Scientist: The target is thymidylate kinase: MQAKGKFIVLEGIDGSGKGTQIERLKVYLETVCGVKTILTREPSQGPLGTTIRQVLSGRINGVGDNCLALLFAADRLDHNNNLVIPALEQGNYVICDRYLWSSFAYQGMKNDESWIGEINQYAVKPDLTLFIKVSPETSLKRIAAGRFQTEIFENSETLRHVADNYQKLYKQWQKNGEPVVEINGEKEPELVQKDIIAAFQLYFPE
The starting minibinder is: MKKKRRKLSEEEIEKIKAKAYEAFEEHGPDDPRLLEGYEFLQDDLDKNADNVSDELLEVFDAFVEHSKKSK

This is the structural model for those sequences.
């Protein structure tokens, strides 16, 4: 019979290096483990993800914080039904860039945390969550991408708040026995990759 | 409605990214929505460089304009 694939999620603030590590993990899974791997992200490429992009860019105005949180939750369910679940049922691994933790980390600043949990209660549960941790300073430096930058990396209160929310989520989910691993994203990409592969092998021994 | 698509050169991609960063850098990191959106807009442009839609460019233009008005 067919075996379902595994759903793996990478979480962390912007500039954490998630994109690089997702590509490396796909290569590892396909070349070493022999499993087909689908890369995806949220907000998705579906109609709700498209709407979210317009809201976040300011192209659509007047969308309140509760409404935005609901849009993310709806996009997640739509993404689950139209991409994630079908891919897993075909035996593919799925690696998702940003998932449920992003709703808590960003929308949780303006919404009740318990309510965010409630609106997301039917989201597909990841088999492994990799928290790629970097400081707000590292995030801003990487976001600058070699451009000359303003000197106030440490003073982004919003980014610091989001980073703290991710750390809180990691501690809470680890304490509850969820399949979550904190990865030091400050390291060189090759070393970060090594840590991710070790975490993967721990949770999915061959 | 016609959805025009085109390939952008690396130089054109970098100009769009630089414009977005310059608008974003001073106040964008303190705006929760701009902060959340910045990374995937950059990634969208990179992943669609060979087939860029007018809609994606309009989203970038809005992002730039909105970033300049952010407190």
């Amino acid at each position: 019979m067919q075996a379902k694939g595994k759903f793996i999620v990478l979480e962390g603030i912007d500039g954490s290096g998630k994109g690089t590590q997702i590509e490396r993990l796909k290569v590892y899974l396909e070349t070493v483990c022999g499993v087909k791997t689908i890369l995806t992200r949220e907000p998705s490429q579906g109609p709700l993800g498209t709407t979210i992009r317009q809201v976040l860019s300011g192209r659509i105005n007047g969308v309140g914080d509760n409404c935005l949180a609901l849009l993310f939750a709806a996009d997640r369910l739509d993404h689950n039904n139209n991409l994630v679940i079908p891919a897993l049922e075909q035996g593919n691994y799925v690696i998702c860039d940003r998932y449920l933790w992003s709703s808590f980390a960003y929308q949780g600043m303006k919404n009740d945390e318990s309510w965010i949990g409630e609106i997301n209660q039917y989201a597909v549960k990841p088999d492994l969550t990799l928290f790629i941790k970097v400081s707000p300073e590292t995030s801003l430096k990487r976001i600058a991408a070699g451009r000359f930058q303003t000197e106030i990396f440490e003073n982004s209160e919003t980014l610091r708040h989001v980073a703290d929310n991710y750390q809180k989520l990691y501690k809470q989910w680890q304490k509850n026995g969820e399949p979550v691993v904190e990865i030091n994203g400050e390291k060189e990409p090759e070393l970060v990759q090594k840590d991710i592969i070790a975490a993967f092998q721990l949770y999915f021994p061959e | 409605m016609k959805k025009k698509r085109r390939k952008l050169s690396e130089e054109e991609i970098e100009k769009i990214k630089a414009k977005a960063y310059e608008a974003f850098e001073e106040h964008g990191p303190d705006d929760p929505r701009l902060l959340e959106g910045y990374e995937f807009l950059q990634d969208d442009l990179d992943k669609n460089a060979d087939n860029v839609s007018d809609e994606l460019l309009e989203v970038f233009d809005a992002f730039v304009e909105h970033s300049k008005k952010s407190k």
How does it sit?

Colleague: Its second helix lies against target Leu56, Phe72 and Tyr106. The first reaches target Arg147, and the third runs along target Ser57 to Arg59. All structures and outcomes here are computed, not measured.

Scientist: Does the binder mutation Tyr21→Phe damage binding?

Colleague: It does; predicted binding suffers. Without its hydroxyl, this first-helix ring keeps target Ala144 and Arg147 but trades Ile143 for Gln149 and Phe153. That exchange doesn't clearly explain the loss.

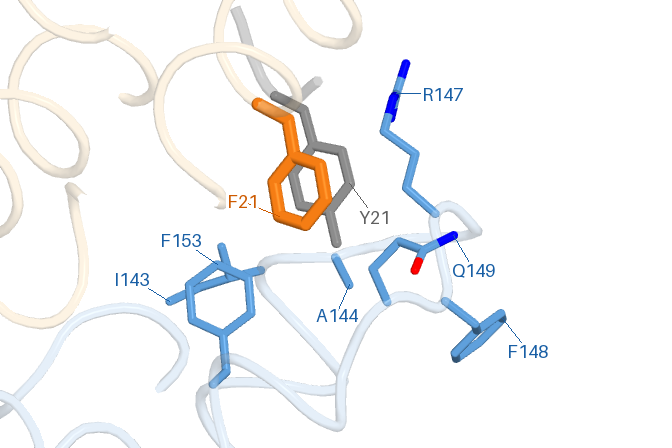
Tyr21→Phe near target Ile143 and Arg147, with the old side chain gray, the new orange and target residues blue. Each close-up shows one of several predicted models, with close polar atoms joined by dashes; the discussion ignores those that don't recur across predictions.

Scientist: Is Glu14→Gln/Arg33→Trp/Gly37→Phe stronger than the incumbent, our starting design?

Colleague: No, it is predicted to be far weaker, with no reliable placement. Salt bridges to target Arg147 and Asp65 are given up, and phenylalanine may crowd target Leu56.

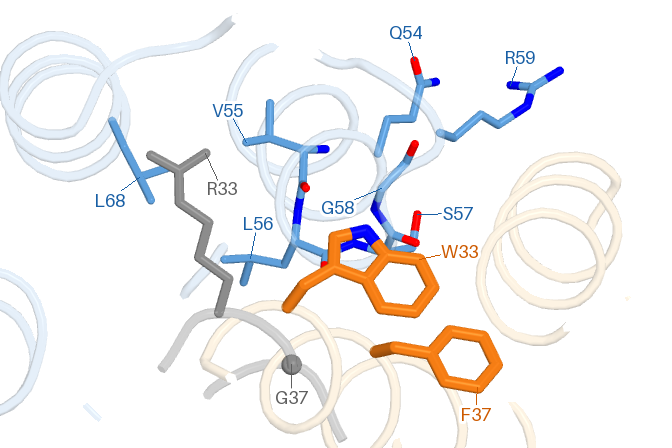
Arg33→Trp/Gly37→Phe overlaid on the earlier pose, near target Leu56 and Leu68.

Scientist: Is binding preserved, improved or reduced following Asp30→Gly?

Colleague: Sharply reduced in the prediction, and the pose is uncertain. This loop aspartate hydrogen-bonds with target Ser156, Glu157 and Thr158, an anchor this particular design seems to need.

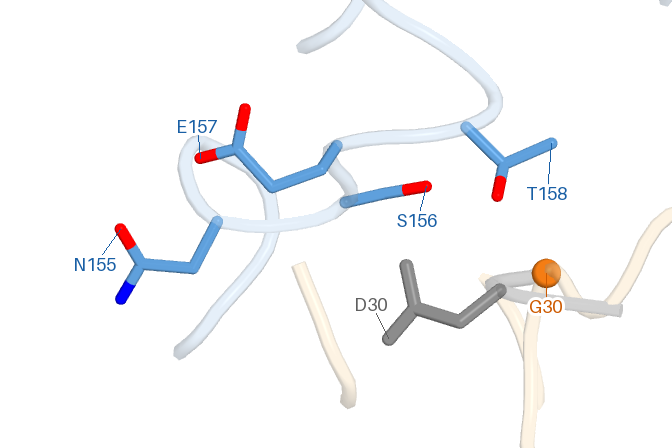
Asp30→Gly overlaid on the earlier pose, near target Ser156 to Thr158.

Scientist: Does Pro29→Leu/Glu55→Gln/His66→Thr weaken or strengthen the association?

Colleague: It greatly weakens the modelled association, leaving no trustworthy pose. The original residues meet target Leu140, Gln54 and Ser57, respectively. Losing proline may loosen the loop, but the three effects are inseparable.

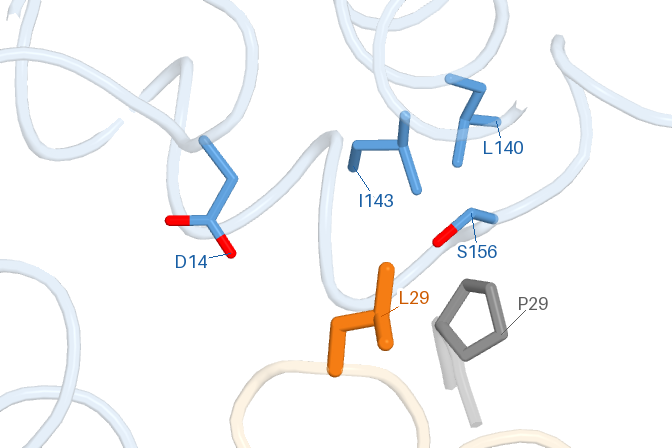
Pro29→Leu overlaid on the earlier pose, near target Leu140 and Ser156.

Scientist: Quick check on Glu26→Lys: gain, loss or wash?

Colleague: A large predicted loss, with placement unresolved. This loop glutamate has no consistent target partner, so contacts don't explain why reversing its charge hurts.

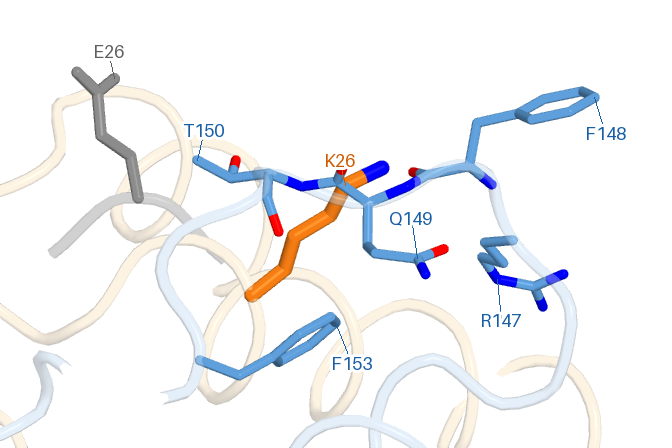
Glu26→Lys overlaid on the earlier pose, near target Arg147 and Gln149.

Scientist: If the incumbent acquires Gly37→Phe/Glu58→Asn/Phe63→Asn, which way does binding move?

Colleague: Steeply downward, by prediction, and no dependable pose emerges. The third helix gives up a salt bridge to target Arg59 and a ring against Ser57, while the second gains bulk. Any could contribute.

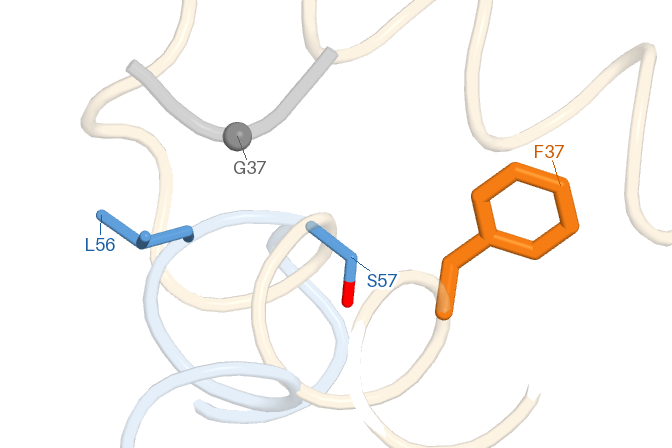
Gly37→Phe overlaid on the earlier pose, near target Leu56 and Ser57.

Scientist: Does Tyr21→Arg/Pro29→Lys/Val59→Tyr damage binding?

Colleague: Yes, predicted binding suffers badly, and the pose is doubtful. Positive charges replace residues resting on target Ile143 and Leu140, plausibly a poor match, and a large ring replaces a valine grazing target Ser57.

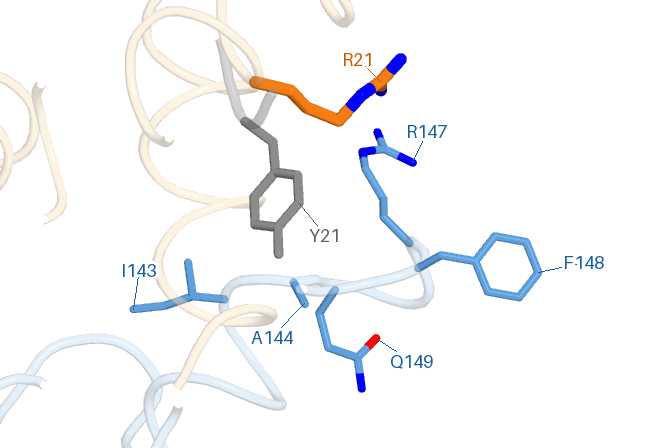
Tyr21→Arg overlaid on the earlier pose, near target Ile143 and Arg147.

Scientist: Is the Glu25→Leu/Val59→Ile/His66→Asn variant stronger?

Colleague: No, much weaker as modelled, without a credible placement. Only the histidine originally makes substantial contact, with target Ser57 and Gly58, which hardly explains so large a drop.

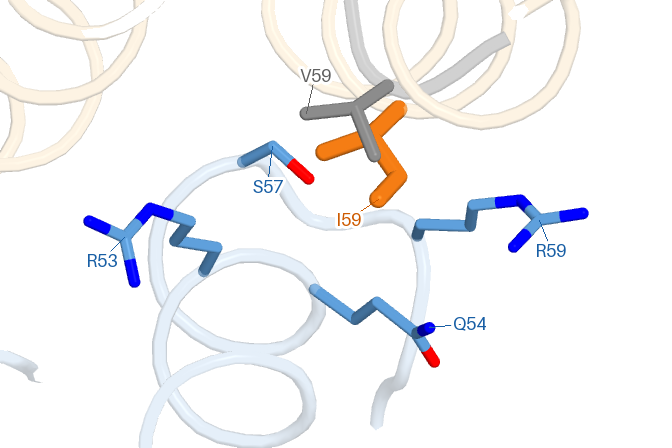
Val59→Ile overlaid on the earlier pose, near target Gln54 and Arg59.

Scientist: Does Phe40→Lys preserve, improve or reduce binding?

Colleague: It greatly reduces predicted binding, leaving the arrangement unclear. This second-helix ring lies against target Pro43 and Leu56, a nonpolar patch that probably cannot accommodate a charge.

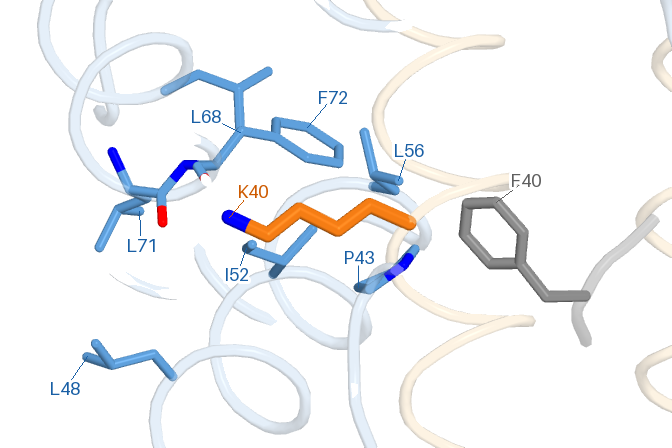
Phe40→Lys overlaid on the earlier pose, near target Pro43 and Leu56.

Scientist: Does Tyr21→Phe/Tyr38→Phe/Val59→Met weaken or strengthen the association?

Colleague: It severely weakens the computed association, and no pose is convincing. Both tyrosines beside target Ile143 lose their hydroxyls, and a longer chain arrives near target Arg59. The individual costs are unclear.

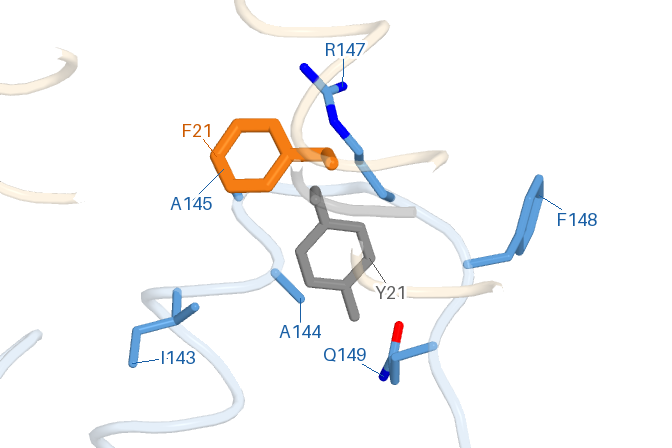
Tyr21→Phe overlaid on the earlier pose, near target Ile143 and Ala144.

Scientist: Tyr21→Lys/Glu39→Lys/Asp44→Thr: gain, loss or wash?

Colleague: A heavy predicted loss, with no settled pose. Binder Glu39 originally pairs with target Lys18 and Arg98, and binder Asp44 with target Arg41 and Arg53. Removing both acids while adding lysines may turn attraction into repulsion.

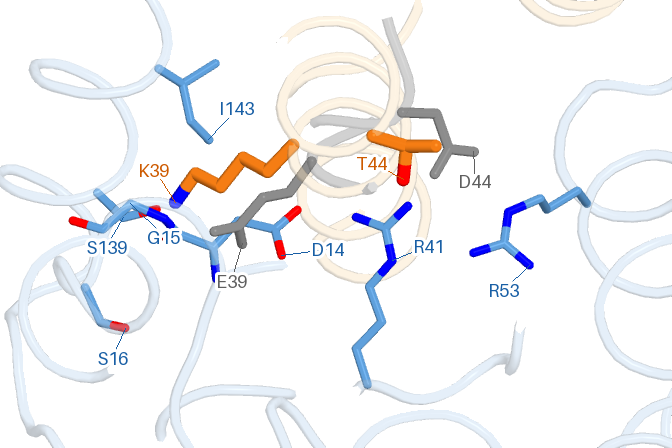
Glu39→Lys/Asp44→Thr overlaid on the earlier pose, near target Asp14, Arg41 and Arg53.

Scientist: Where would Tyr21→Phe/Arg33→Pro/Phe63→Asn move binding?

Colleague: Far downward, the prediction says, without placing it reliably. Binder Arg33's packing against target Leu56 and Leu68 and bridge to Asp65 are forfeited, as is the ring beside target Ser57. Proline might also distort the helix.

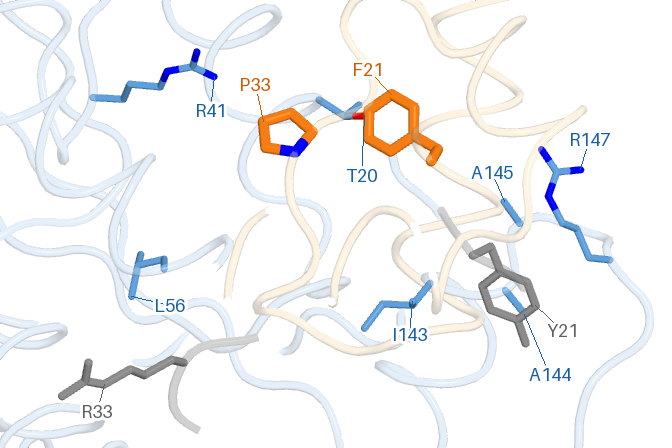
Arg33→Pro/Tyr21→Phe overlaid on the earlier pose, with target Leu56 and Arg147.

Scientist: Does Tyr21→Phe/Glu39→Ala/Phe40→Ile damage binding?

Colleague: It doesn't; predicted binding improves, and this becomes the incumbent. Binder Ala39 sacrifices the bridges to target Lys18 and Arg98 but touches Asp14 without a like charge. Binder Ile40 keeps target Pro43 and releases Leu56, while binder Phe21 trades target Ile143 for Phe148 and Phe153. Since Tyr21→Phe alone does worse, relieved repulsion is a plausible explanation, though no variant isolates it.

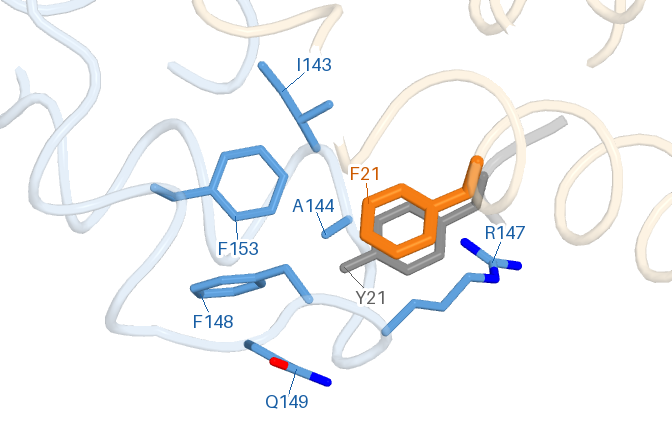
Tyr21→Phe near target Arg147, Phe148 and Phe153.

Scientist: Is Phe21→Val/Glu25→Ala/Glu36→Val stronger than this new incumbent?

Colleague: No, weaker as predicted. Binder Val21 loses target Ala144 and Phe153, although binder Ala25 picks up the latter. Binder Val36 gains target Leu56 but loses Phe72 and the hydrogen bond to Gln107. The new packing apparently fails to compensate.

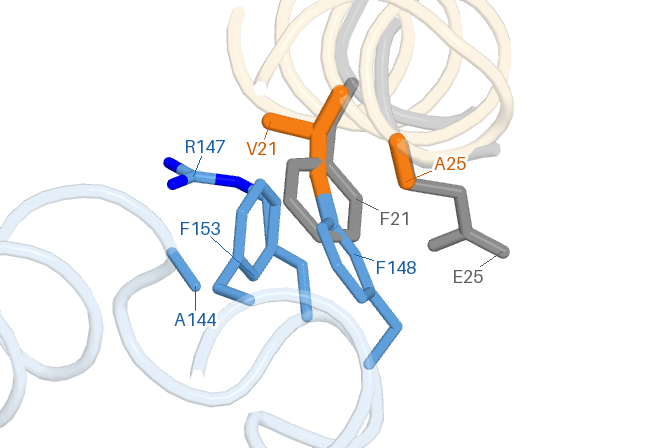
Phe21→Val/Glu25→Ala near target Phe148 and Phe153.

Scientist: Is binding preserved, improved or reduced following Val59→Asn?

Colleague: Improved in the prediction, so it carries forward. Where valine only brushes the surface, this third-helix asparagine hydrogen-bonds to target Arg59, which also gains a salt bridge from binder Glu55. An amide seems to suit this polar patch.

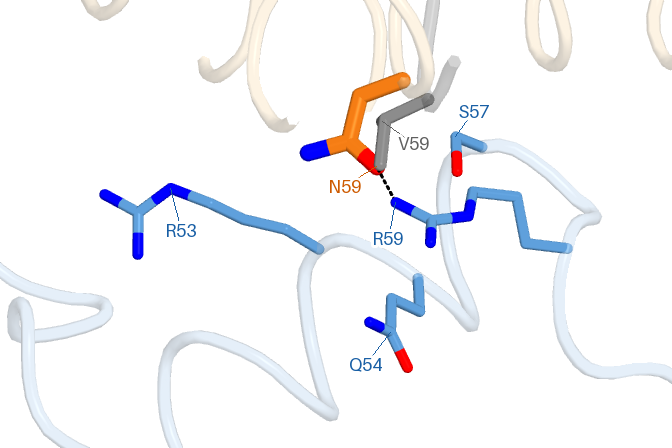
Val59→Asn near target Gln54, Ser57 and Arg59.

Scientist: Does Lys47→Ala weaken or strengthen the association?

Colleague: Neither, as modelled, so the incumbent stays. The second helix loses a salt bridge to target Asp97, and alanine only skims target Arg41. That bridge may be dispensable, or offset by binder Ile40 reaching target Phe72.

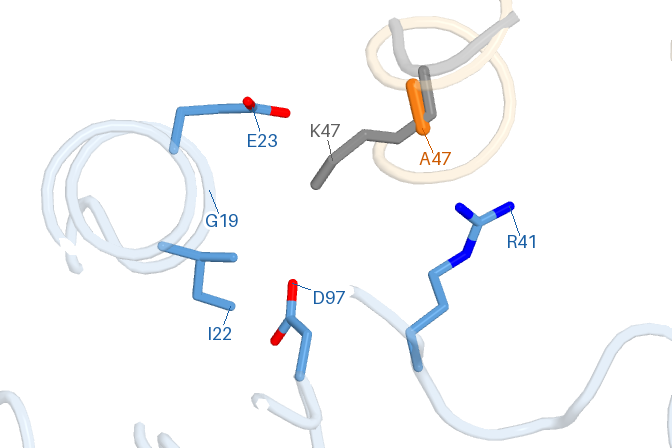
Lys47→Ala near target Arg41 and Asp97.

Scientist: Quick check on Phe21→Glu: gain, loss or wash?

Colleague: A predicted loss. Glutamate keeps target Ala144 but loses the packing against Arg147 and forms no salt bridge in return. A ring's broad face seems more useful here than an opposite charge.

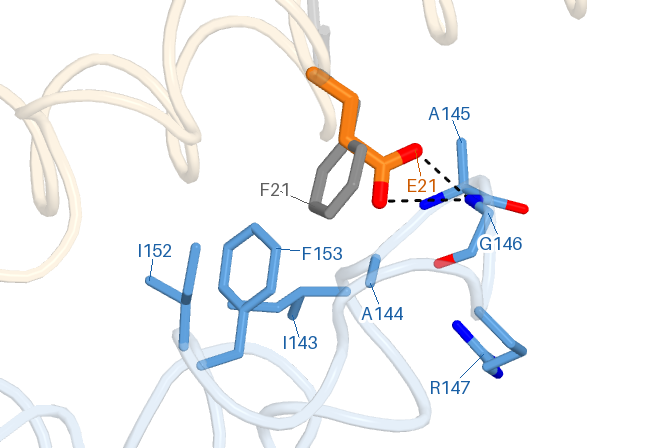
Phe21→Glu near target Ala144 and Arg147.

Scientist: If the incumbent acquires Glu25→Val/Asp30→Gly/His66→Ser, where does binding go?

Colleague: Probably nowhere; the prediction is about level, and the mutations aren't kept. Binder Val25 replaces a hydrogen bond to target Gln149 with packing there and on Glu151 and Ile152. Binder Gly30 loses target Glu157 but retains the backbone bond to Thr158, and binder Ser66 scarcely reaches target Ser57 and Gly58. Asp30→Gly is costly in the starting design, so its effect evidently depends on the surrounding sequence.

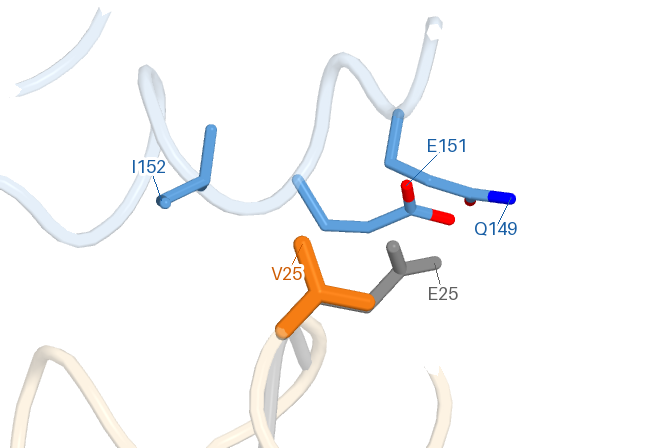
Glu25→Val near target Gln149, Glu151 and Ile152.

Scientist: Which design comes out best?

Colleague: The one carrying Tyr21→Phe/Glu39→Ala/Phe40→Ile/Val59→Asn, predicted to bind far better than the start, with a confidently modelled interface: MKKKRRKLSEEEIEKIKAKAFEAFEEHGPDDPRLLEGYAILQDDLDKNADNVSDELLENFDAFVEHSKKSK

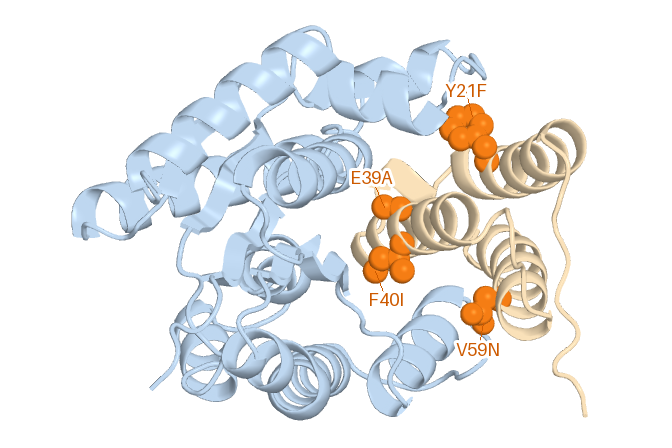
The final complex, with the target pale blue, the binder pale orange and side chains differing from the start as orange spheres.

Scientist: What does this target want from a binder?

Colleague: The predictions favor a second helix with a small neutral residue at 39, beside target Asp14, and a hydrophobic one at 40, against target Pro43, though Ala39 and Ile40 only arrive together. They also favor an aromatic at binder position 21, against target Arg147, and an amide at 59, the only isolated gain, facing target Arg59.

Binder Arg33, Glu36 and Asp44 supply polar links to target Asp65, Gln107 and Arg53, respectively, and look worth keeping, although each is changed only in combination. Binder Lys47 appears expendable. The predictions argue against lysine at binder positions 26 or 40, glutamate at 21, and assuming that a mutation behaves alike in every background.